The target was a nucleotidyltransferase domain-containing protein from Pseudomonadota, possibly a single domain of it.

Target sequence: MTREAPHSEILAVLATLCERLPTTRWYGFGSFFNGRASFSDIDILAVSRDERESLDVRKALSELSSAWPIHLIVMTKDEAVETDFVARQGCRLLTGD

Starting antibody Fv, numbered sequentially along each chain: VH: EVQLVESGGGLVQPGGSLRLSCAASGFTLNKDEMDWVRQAPGKGLEWVADVYLTSMYMIYNQRFKGRFTLSVDRSKNTLYLQMNSLRAEDTAVYYCARDDVEIFHLAYWGQGTLVTVSS VL: DIQMTQSPSSLSASVGDRVTITCKASQDVKLSVAWYQQKPGKAPKLLIYSASHLQTGVPSRFSGSGSGTDFTLTISSLQPEDFATYYCQQDYSYPYTFGQGTKVEIK

The predicted pose of the binder on its target:
Amino acid sequence: MTREAPHSEILAVLATLCERLPTTRWYGFGSFFNGRASFSDIDILAVSRDERESLDVRKALSELSSAWPIHLIVMTKDEAVETDFVARQGCRLLTGD
Amino acid sequence: EVQLVESGGGLVQPGGSLRLSCAASGFTLNKDEMDWVRQAPGKGLEWVADVYLTSMYMIYNQRFKGRFTLSVDRSKNTLYLQMNSLRAEDTAVYYCARDDVEIFHLAYWGQGTLVTVSS
Amino acid sequence: DIQMTQSPSSLSASVGDRVTITCKASQDVKLSVAWYQQKPGKAPKLLIYSASHLQTGVPSRFSGSGSGTDFTLTISSLQPEDFATYYCQQDYSYPYTFGQGTKVEIK
């Protein structure tokens, strides 16, 4: 069961994850981050330095995904450039603050 | 517009200390990455240090043996490089640079500040 | 540390020439190579990122190619404003490292 998660709660969780994964960049995209409060997926992109960090990101969020309907995409910097995902999806870089 | 302005360079004796500043405008020092890169006169570029601004995680070129330290003052929107135990070979122009959120490479550079270590 | 070795160290060329600069990494860096242009007294300017992607505002006569250990910057038709020093850089693994540079001079 998933409750509605306000933007501030999601950002607070990401701040905690930034301490565990300090070289990962976190972006929001999709309807949740464009101001809608519906119970759609919470679309998160994590951009990692390399494939090892990508695995660590997936593990960390799998521990948290039971509380929220997170749609996680993980890619390396090279993959993010090759797909142009940040620009094409209108991703917003998130802060842990 | 994004601007980076380095300051704090000058002449210093061997063994001395100097603090460089990188004042940012057009963005807030709360996310992305910033770097220090140096260039000795007539020489190539050398990476010094990197900070992940969201996590405040700092990575240093071990070549400098812990003599250089980053810090961030968010109230002044300024990145600092504290340089201790300076040596003649530390003479260089020091640049700060910032990556671009979409391309992940150093797209924005300051003008540099010259540090001269000499008796 | 990953060493980046540029060739040549310098070259002389005329306006309109095709210029090719190579960069060899001592280890596999995938696509994680950038190219910078630097003019005397100025900061480096990003030209190419992720081996082959042209930075915004950079003329299309610049192109990059390669993957793994072998990378190339090409200027298809050299212009007067292209006389500068060019650096490759890997950002695959810390410490990030630059090539020693290639100075492109007027013939």

All structures and effects on binding described here are computed predictions, and none was measured.

The first mutant, heavy D99E + D100Y with light Y94S, was computed to be unfavorable relative to the starting design. Heavy Glu99 kept the salt bridge that aspartate had made with target Arg25, and heavy position 100 only grazed that arginine before and after. Light Tyr94 had rested against target Arg49, whereas the small serine made no steady contact. Heavy Glu33 and Tyr52 picked up bonds to Arg49, but these apparently did not make up for lost packing.

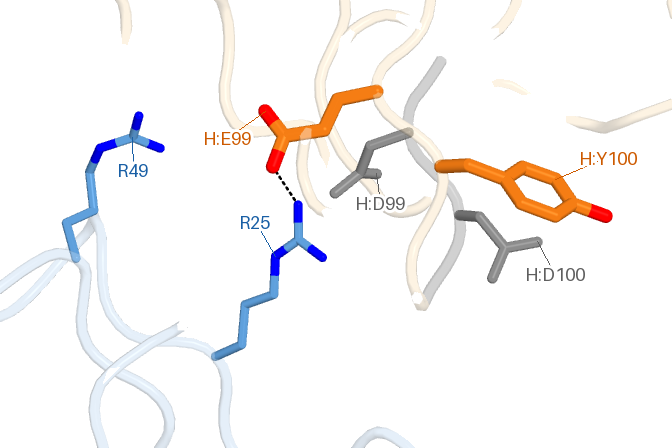
Heavy D99E + D100Y near target Arg25 and Arg49, with old side chains in gray, new ones in orange and target residues in blue. Dashes in these pictures mark polar contacts in a single prediction; the text counts only contacts that most of the models share.

With heavy K31Y + D99E and light D91S, the modelled interaction got stronger. Heavy Tyr31 lay against target Leu93 as the lysine had, though without its hydrogen bond to the backbone; an aromatic ring is a natural partner for leucine. Light Ser91 gave up the aspartate's salt bridge to target Lys77, but heavy Glu99, one carbon longer than before, now bridged both Arg25 and Lys77. Heavy Glu33 also reached Lys77. Since D99E had already appeared in a weaker mutant, its value may depend on its neighbors. All three swaps were carried forward.

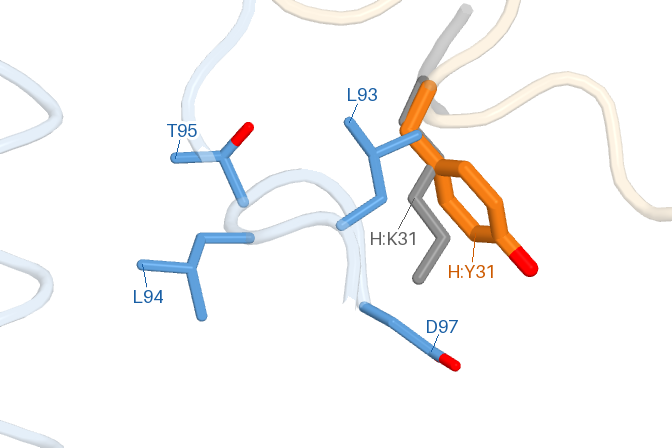
Heavy K31Y beside target Leu93, Leu94, Thr95 and Asp97.

Heavy I103V + F104H with light S32K was computed to be strongly unfavorable. The complex could not be placed with confidence, so only the old contacts offer clues. Heavy Ile103 had been marginal, but heavy Phe104 had nestled among target Arg25, Tyr27, Val47, Lys77, Ala80 and Val81, and light Ser32 had hydrogen-bonded to target Asp78. A smaller, polar histidine probably suits that largely nonpolar cradle poorly, and a lysine may be too long for the serine's place.

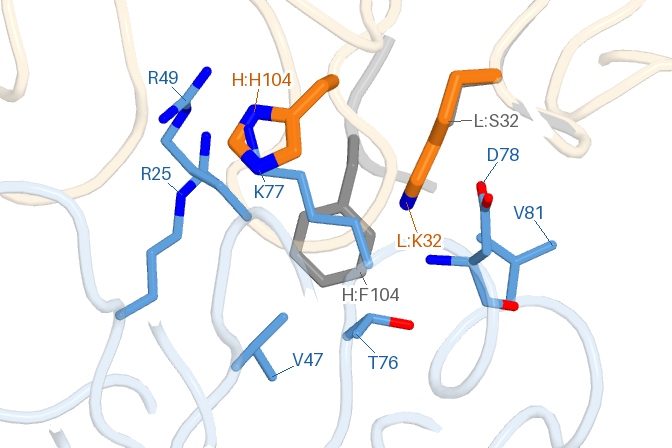
Heavy F104H and light S32K, laid onto the earlier design's pose, near target Arg25, Val47, Lys77, Asp78 and Val81.

The modelled interaction weakened with heavy Y31K + Y57E + E99D, which undid two retained swaps. Heavy Lys31 still touched target Leu93 and added Thr95, but heavy Asp99 reached only Arg25, and heavy Glu33 also let go of Lys77. In CDR-H2, Tyr57 had covered target Pro22 and Thr23, while glutamate kept only the proline. Either the missing salt bridges or the missing ring could account for the decline.

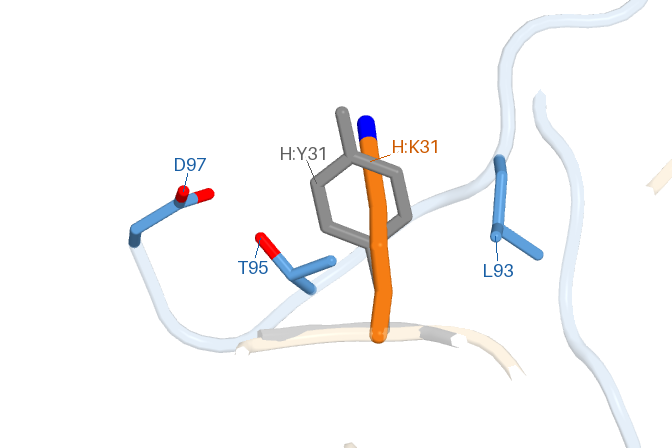
Heavy Y31K beside target Leu93, Thr95 and Asp97.

Heavy E33Y + V101K + F104Q made the modelled interaction much weaker, and no reliable pose emerged. In the best design so far, heavy Glu33 paired with target Arg25 and Lys77, heavy Val101 bonded through its backbone to target Tyr27, and heavy Phe104 sat in its cradle. The mutant removed an acid and added a base near two positive target residues, while also replacing the phenyl ring with a polar amide. Any of these could have been costly.

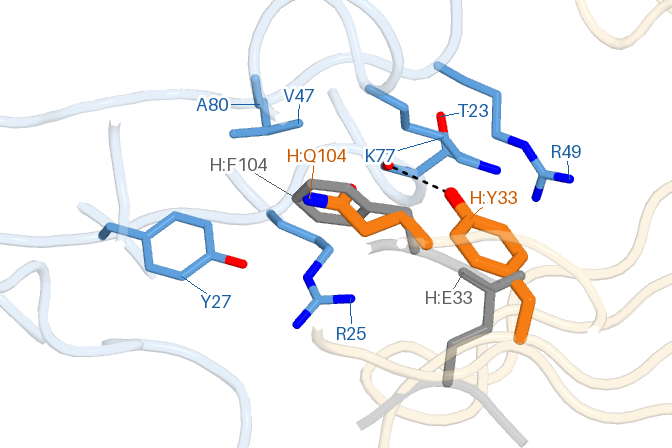
Heavy F104Q + E33Y near target Arg25, Tyr27, Val47, Lys77 and Ala80.

For heavy Y31S + T54I + F104S, the computed effect was very unfavorable. Heavy Ile54 packed against target Leu93 and Thr95, where threonine had made only glancing contacts, but heavy Ser31 hardly reached Leu93. Of the phenylalanine's target neighbors, heavy Ser104 retained only Lys77. Heavy Val101 lost its backbone bond to target Tyr27 and heavy Glu102 left target Val86, suggesting that the ring helps seat the rest of CDR-H3.

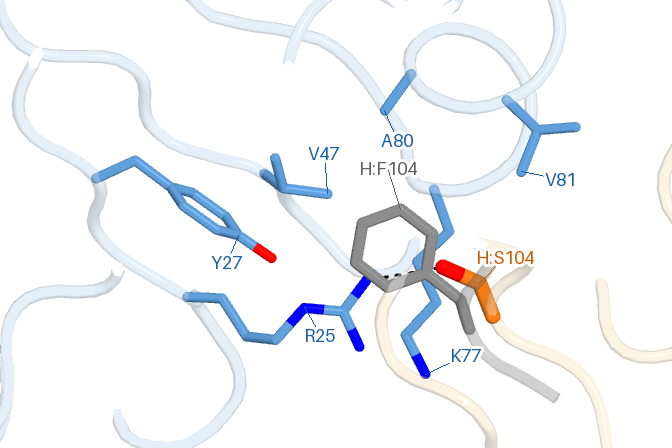
Heavy F104S among target Arg25, Tyr27, Val47, Lys77, Ala80 and Val81.

A large drop in the modelled interaction followed heavy F104G with light Y92W + S93L, and the pose was too uncertain to read. Neither light residue had been in steady contact with the target. Glycine, however, leaves no side chain to fill the space of heavy Phe104, making that swap the likeliest cause.

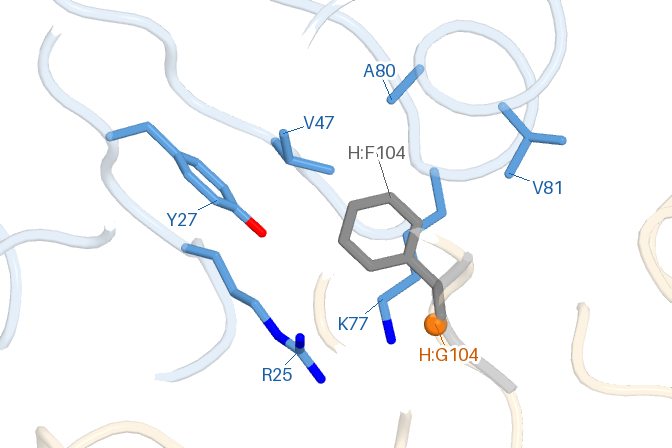
Heavy F104G, laid onto the earlier design's pose, among target Arg25, Tyr27, Val47, Lys77, Ala80 and Val81.

Heavy E102S + H105Y with light Y96D was computed to be favorable. Heavy His105 had made no steady contact, but tyrosine leaned on target Lys77 and hydrogen-bonded to Asp78, a pair well matched to a ring tipped with a hydroxyl. Light Asp96 formed a salt bridge with target Arg49, where the old tyrosine had only brushed Lys77. Heavy Ser102 stayed against target Val86 but lost Ala87. Light Ser32 and Ser50 gained bonds to Asp78, and light Ser91 gained one to Arg49. Together these seem to have outweighed the loss of the Lys77 salt bridges from heavy Glu33 and Glu99. This mutant became the best design so far.

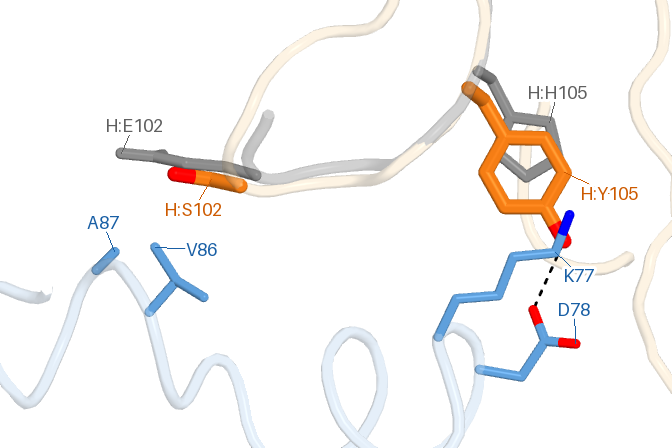
Heavy E102S + H105Y near target Lys77, Asp78, Val86 and Ala87.

The combination of heavy S55V and light S50H + D96Y weakened the modelled interaction. Heavy Val55 spread over target Cys18, Glu19 and Pro22 but lacked serine's hydroxyl for bonding to the proline backbone. Light His50 exchanged a hydrogen bond to target Asp78 for one to Glu82, and light Tyr96 lost the Arg49 salt bridge. Heavy Tyr105 and light Ser32 each lost a bond to Asp78 too. The extra packing appears to have been worth less than these polar contacts.

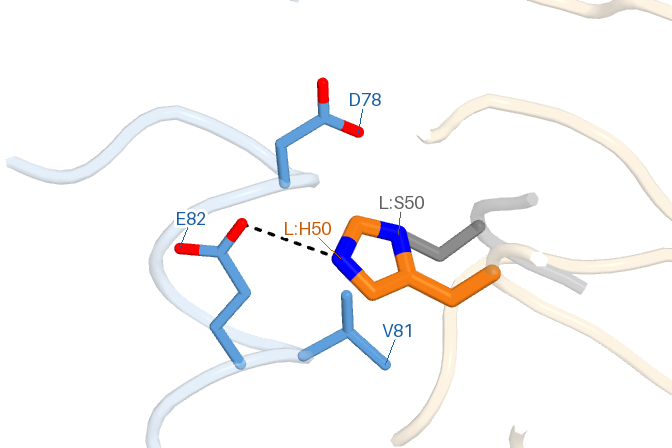
Light S50H beside target Asp78, Val81 and Glu82.

Heavy L29F + N30D with light L31K left the modelled interaction about the same. Heavy Phe29 reached target Gly96 and Asp97, which leucine had not, while heavy Asp30 lost the asparagine's faint contacts. Light Lys31 only skimmed target Asp78, where leucine had packed, and formed no salt bridge despite its opposite charge. Small gains and losses may have cancelled, and the swaps were not kept.

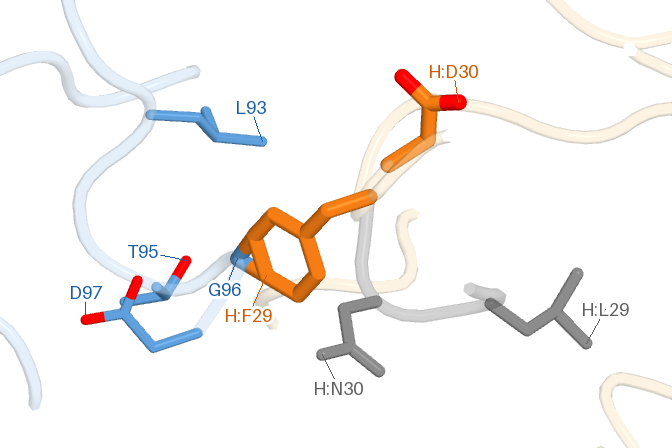
Heavy L29F + N30D near target Thr95, Gly96 and Asp97, with the old binder laid onto the new pose.

The computed effect of heavy Y52A + T54N with light D96E was unfavorable. Heavy Ala52 lost the tyrosine's packing on target Thr23, and heavy Asn54 traded contact with target Thr95 for scattered light touches. Light Glu96 kept the negative charge yet made no salt bridge to target Arg49, suggesting that length matters as well as charge here. Several bonds to target Asp78 also disappeared.

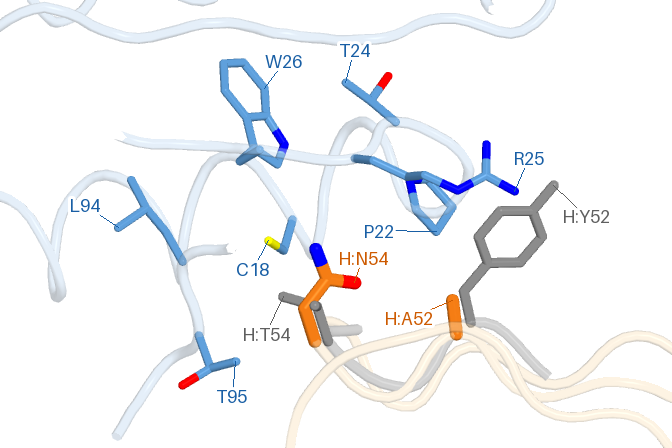
Heavy T54N + Y52A near target Cys18, Pro22, Thr24, Arg25 and Thr95.

Little changed in the modelled interaction with heavy T54N and light Y49V + Y92S. This time heavy Asn54 hydrogen-bonded to the backbone of target Thr24 in place of packing on Thr95. The smaller light residues mostly withdrew from target Val81 and Asp50, respectively. Those contacts may be dispensable, or the new bond may have offset them. The result also hinted that T54N was not the main problem in the preceding mutant. The best design so far stayed in place.

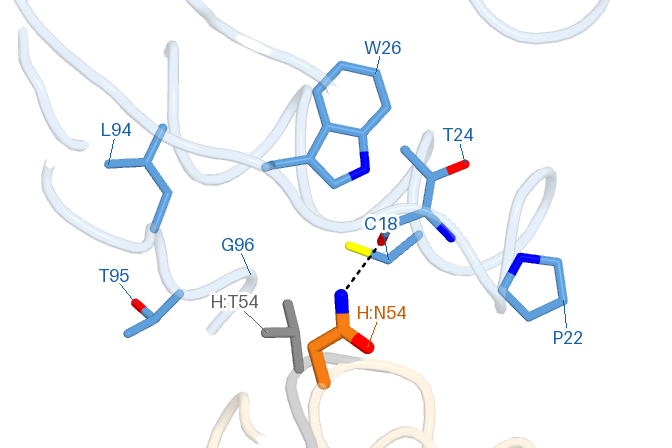
Heavy T54N near target Pro22, Thr24, Trp26 and Thr95.

Heavy V101E + S102E + Y105H was computed to be unfavorable. Heavy Glu101 preserved the backbone bond to target Tyr27 and added packing on Leu93, and heavy Glu102 touched target Val86 as serine had. Heavy His105, however, lost the tyrosine's hold on target Lys77 and Asp78, and light Ser32 and Ser50 each lost a bond to Asp78. The salt bridges from heavy Glu33 and Glu99 to Lys77 returned without rescuing the mutant, which points to the Asp78 network as the more useful arrangement.

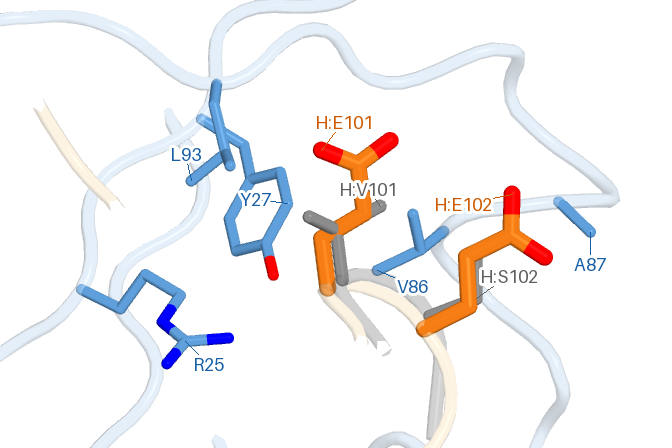
Heavy V101E + S102E near target Arg25, Tyr27, Val86 and Leu93.

The modelled interaction became far weaker with heavy N30D + Y105S and light S91D. Heavy position 30 remained peripheral. Light Asp91 kept its backbone bonds to target Arg49 and Lys77 and turned a hydrogen bond with Lys77 into a salt bridge, which might look like a gain. Heavy Ser105, though, made no steady target contact, and light Ser50 released Asp78. Losing the tyrosine is a plausible explanation, although the added acid may also have contributed.

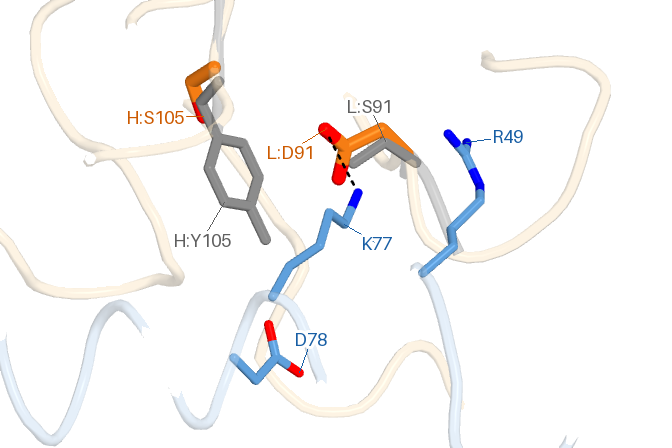
Light S91D and heavy Y105S near target Arg49, Lys77 and Asp78.

Heavy Y52F with light Y92W + D96Q gave a weaker modelled interaction. Both aromatic replacements preserved their packing, heavy Phe52 on target Thr23 and light Trp92 on target Asp50. The only clear contact change was that neutral light Gln96 lost the salt bridge to target Arg49, further suggesting that aspartate suits this position.

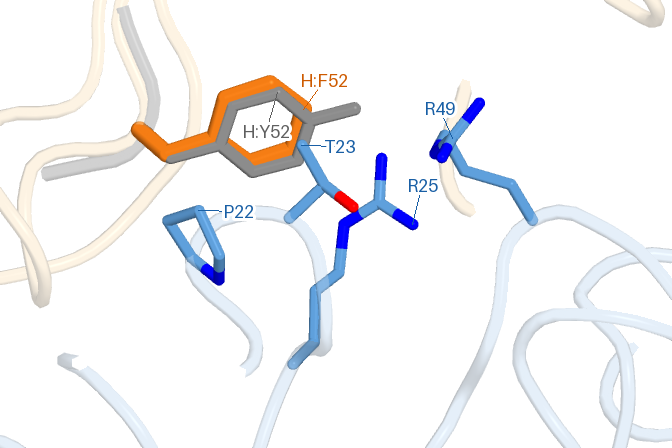
Heavy Y52F near target Pro22, Thr23, Arg25 and Arg49.

Next, heavy D32N + Y52S with light S50N was computed to be unfavorable. Heavy position 32 barely met target Leu93 in either form, while heavy Ser52 lost the ring's contact with target Thr23. Light Asn50 stayed on target Val81 but, like the earlier histidine, bonded to Glu82 instead of Asp78. Heavy Glu33 lost its Arg25 salt bridge and heavy Tyr105 its Asp78 bond, so the cost was probably spread across the interface.

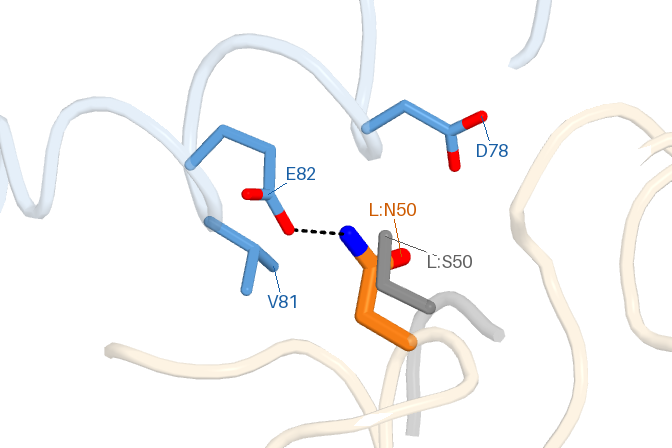
Light S50N beside target Asp78, Val81 and Glu82.

Heavy I103V + F104G with light S91H sharply weakened the modelled interaction. Heavy position 103 still only grazed target Val81, but heavy Gly104 vacated the phenylalanine's cradle. As with serine at 104, the backbone bond from heavy Val101 to target Tyr27 vanished. Light His91 also lost the serine's bonds to target Lys77. Renewed heavy-chain salt bridges to that lysine did not compensate.

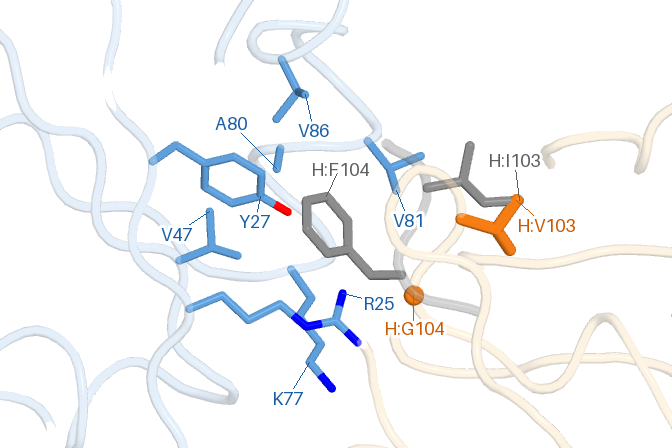
Heavy F104G + I103V near target Arg25, Tyr27, Val47, Lys77, Ala80 and Val81.

The mutant heavy D32E + S55T + Y105W was computed to be highly unfavorable. Heavy Glu32 lost only a faint touch on target Leu93, and heavy Thr55 kept the backbone bond to target Pro22 while adding packing on Cys18. Heavy Trp105 still lay against target Lys77 but no longer bonded to Asp78, and light Leu31, Ser32 and Ser50 each lost a contact with that aspartate. The bulkier ring, which has no hydroxyl, may have disturbed the whole cluster.

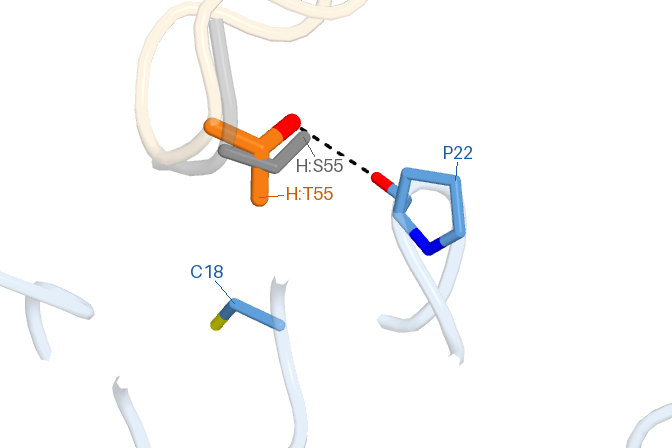
Heavy S55T beside target Cys18 and Pro22.

The best design overall carried heavy K31Y + D99E + E102S + H105Y and light D91S + Y96D. Its modelled interaction was much stronger than that of the starting design, and its predicted interface was moderately confident.

Final design: VH: EVQLVESGGGLVQPGGSLRLSCAASGFTLNYDEMDWVRQAPGKGLEWVADVYLTSMYMIYNQRFKGRFTLSVDRSKNTLYLQMNSLRAEDTAVYYCAREDVSIFYLAYWGQGTLVTVSS VL: DIQMTQSPSSLSASVGDRVTITCKASQDVKLSVAWYQQKPGKAPKLLIYSASHLQTGVPSRFSGSGSGTDFTLTISSLQPEDFATYYCQQSYSYPDTFGQGTKVEIK

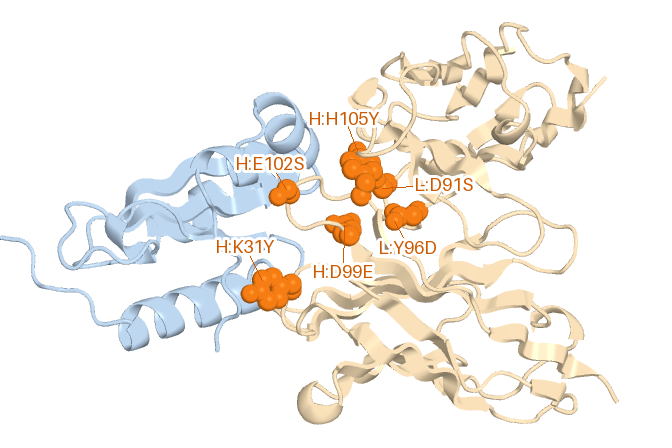
The final complex, with the target in pale blue, the binder in pale orange and side chains that differ from the start as orange spheres.

Because the swaps always came in groups, the preferences of single positions remain inferences. The predictions most clearly favored two aromatic residues in CDR-H3: heavy Phe104, filling the space among target Arg25, Tyr27, Val47, Lys77 and Ala80, and heavy Tyr105, lying on Lys77 with a hydrogen bond to Asp78. Every mutant that replaced Phe104 with something smaller or more polar was computed to be far less favorable, and none with histidine, serine or tryptophan in place of Tyr105 matched the final design.

Around that core, the predictions favored acids facing the target's arginines, with heavy Glu33 and Glu99 at Arg25 and the short light Asp96 at Arg49. They favored small hydroxyl side chains at light 32 and 50 for target Asp78, and at light 91 for Lys77. At the edge, they favored tyrosines at heavy 31, 52 and 57 against target Leu93, Thr23 and Pro22. The changes to avoid, on these predictions, are emptying the Phe104 site, lengthening or neutralizing light Asp96, and giving up the bonds around target Asp78 for extra peripheral packing or more salt bridges to Lys77.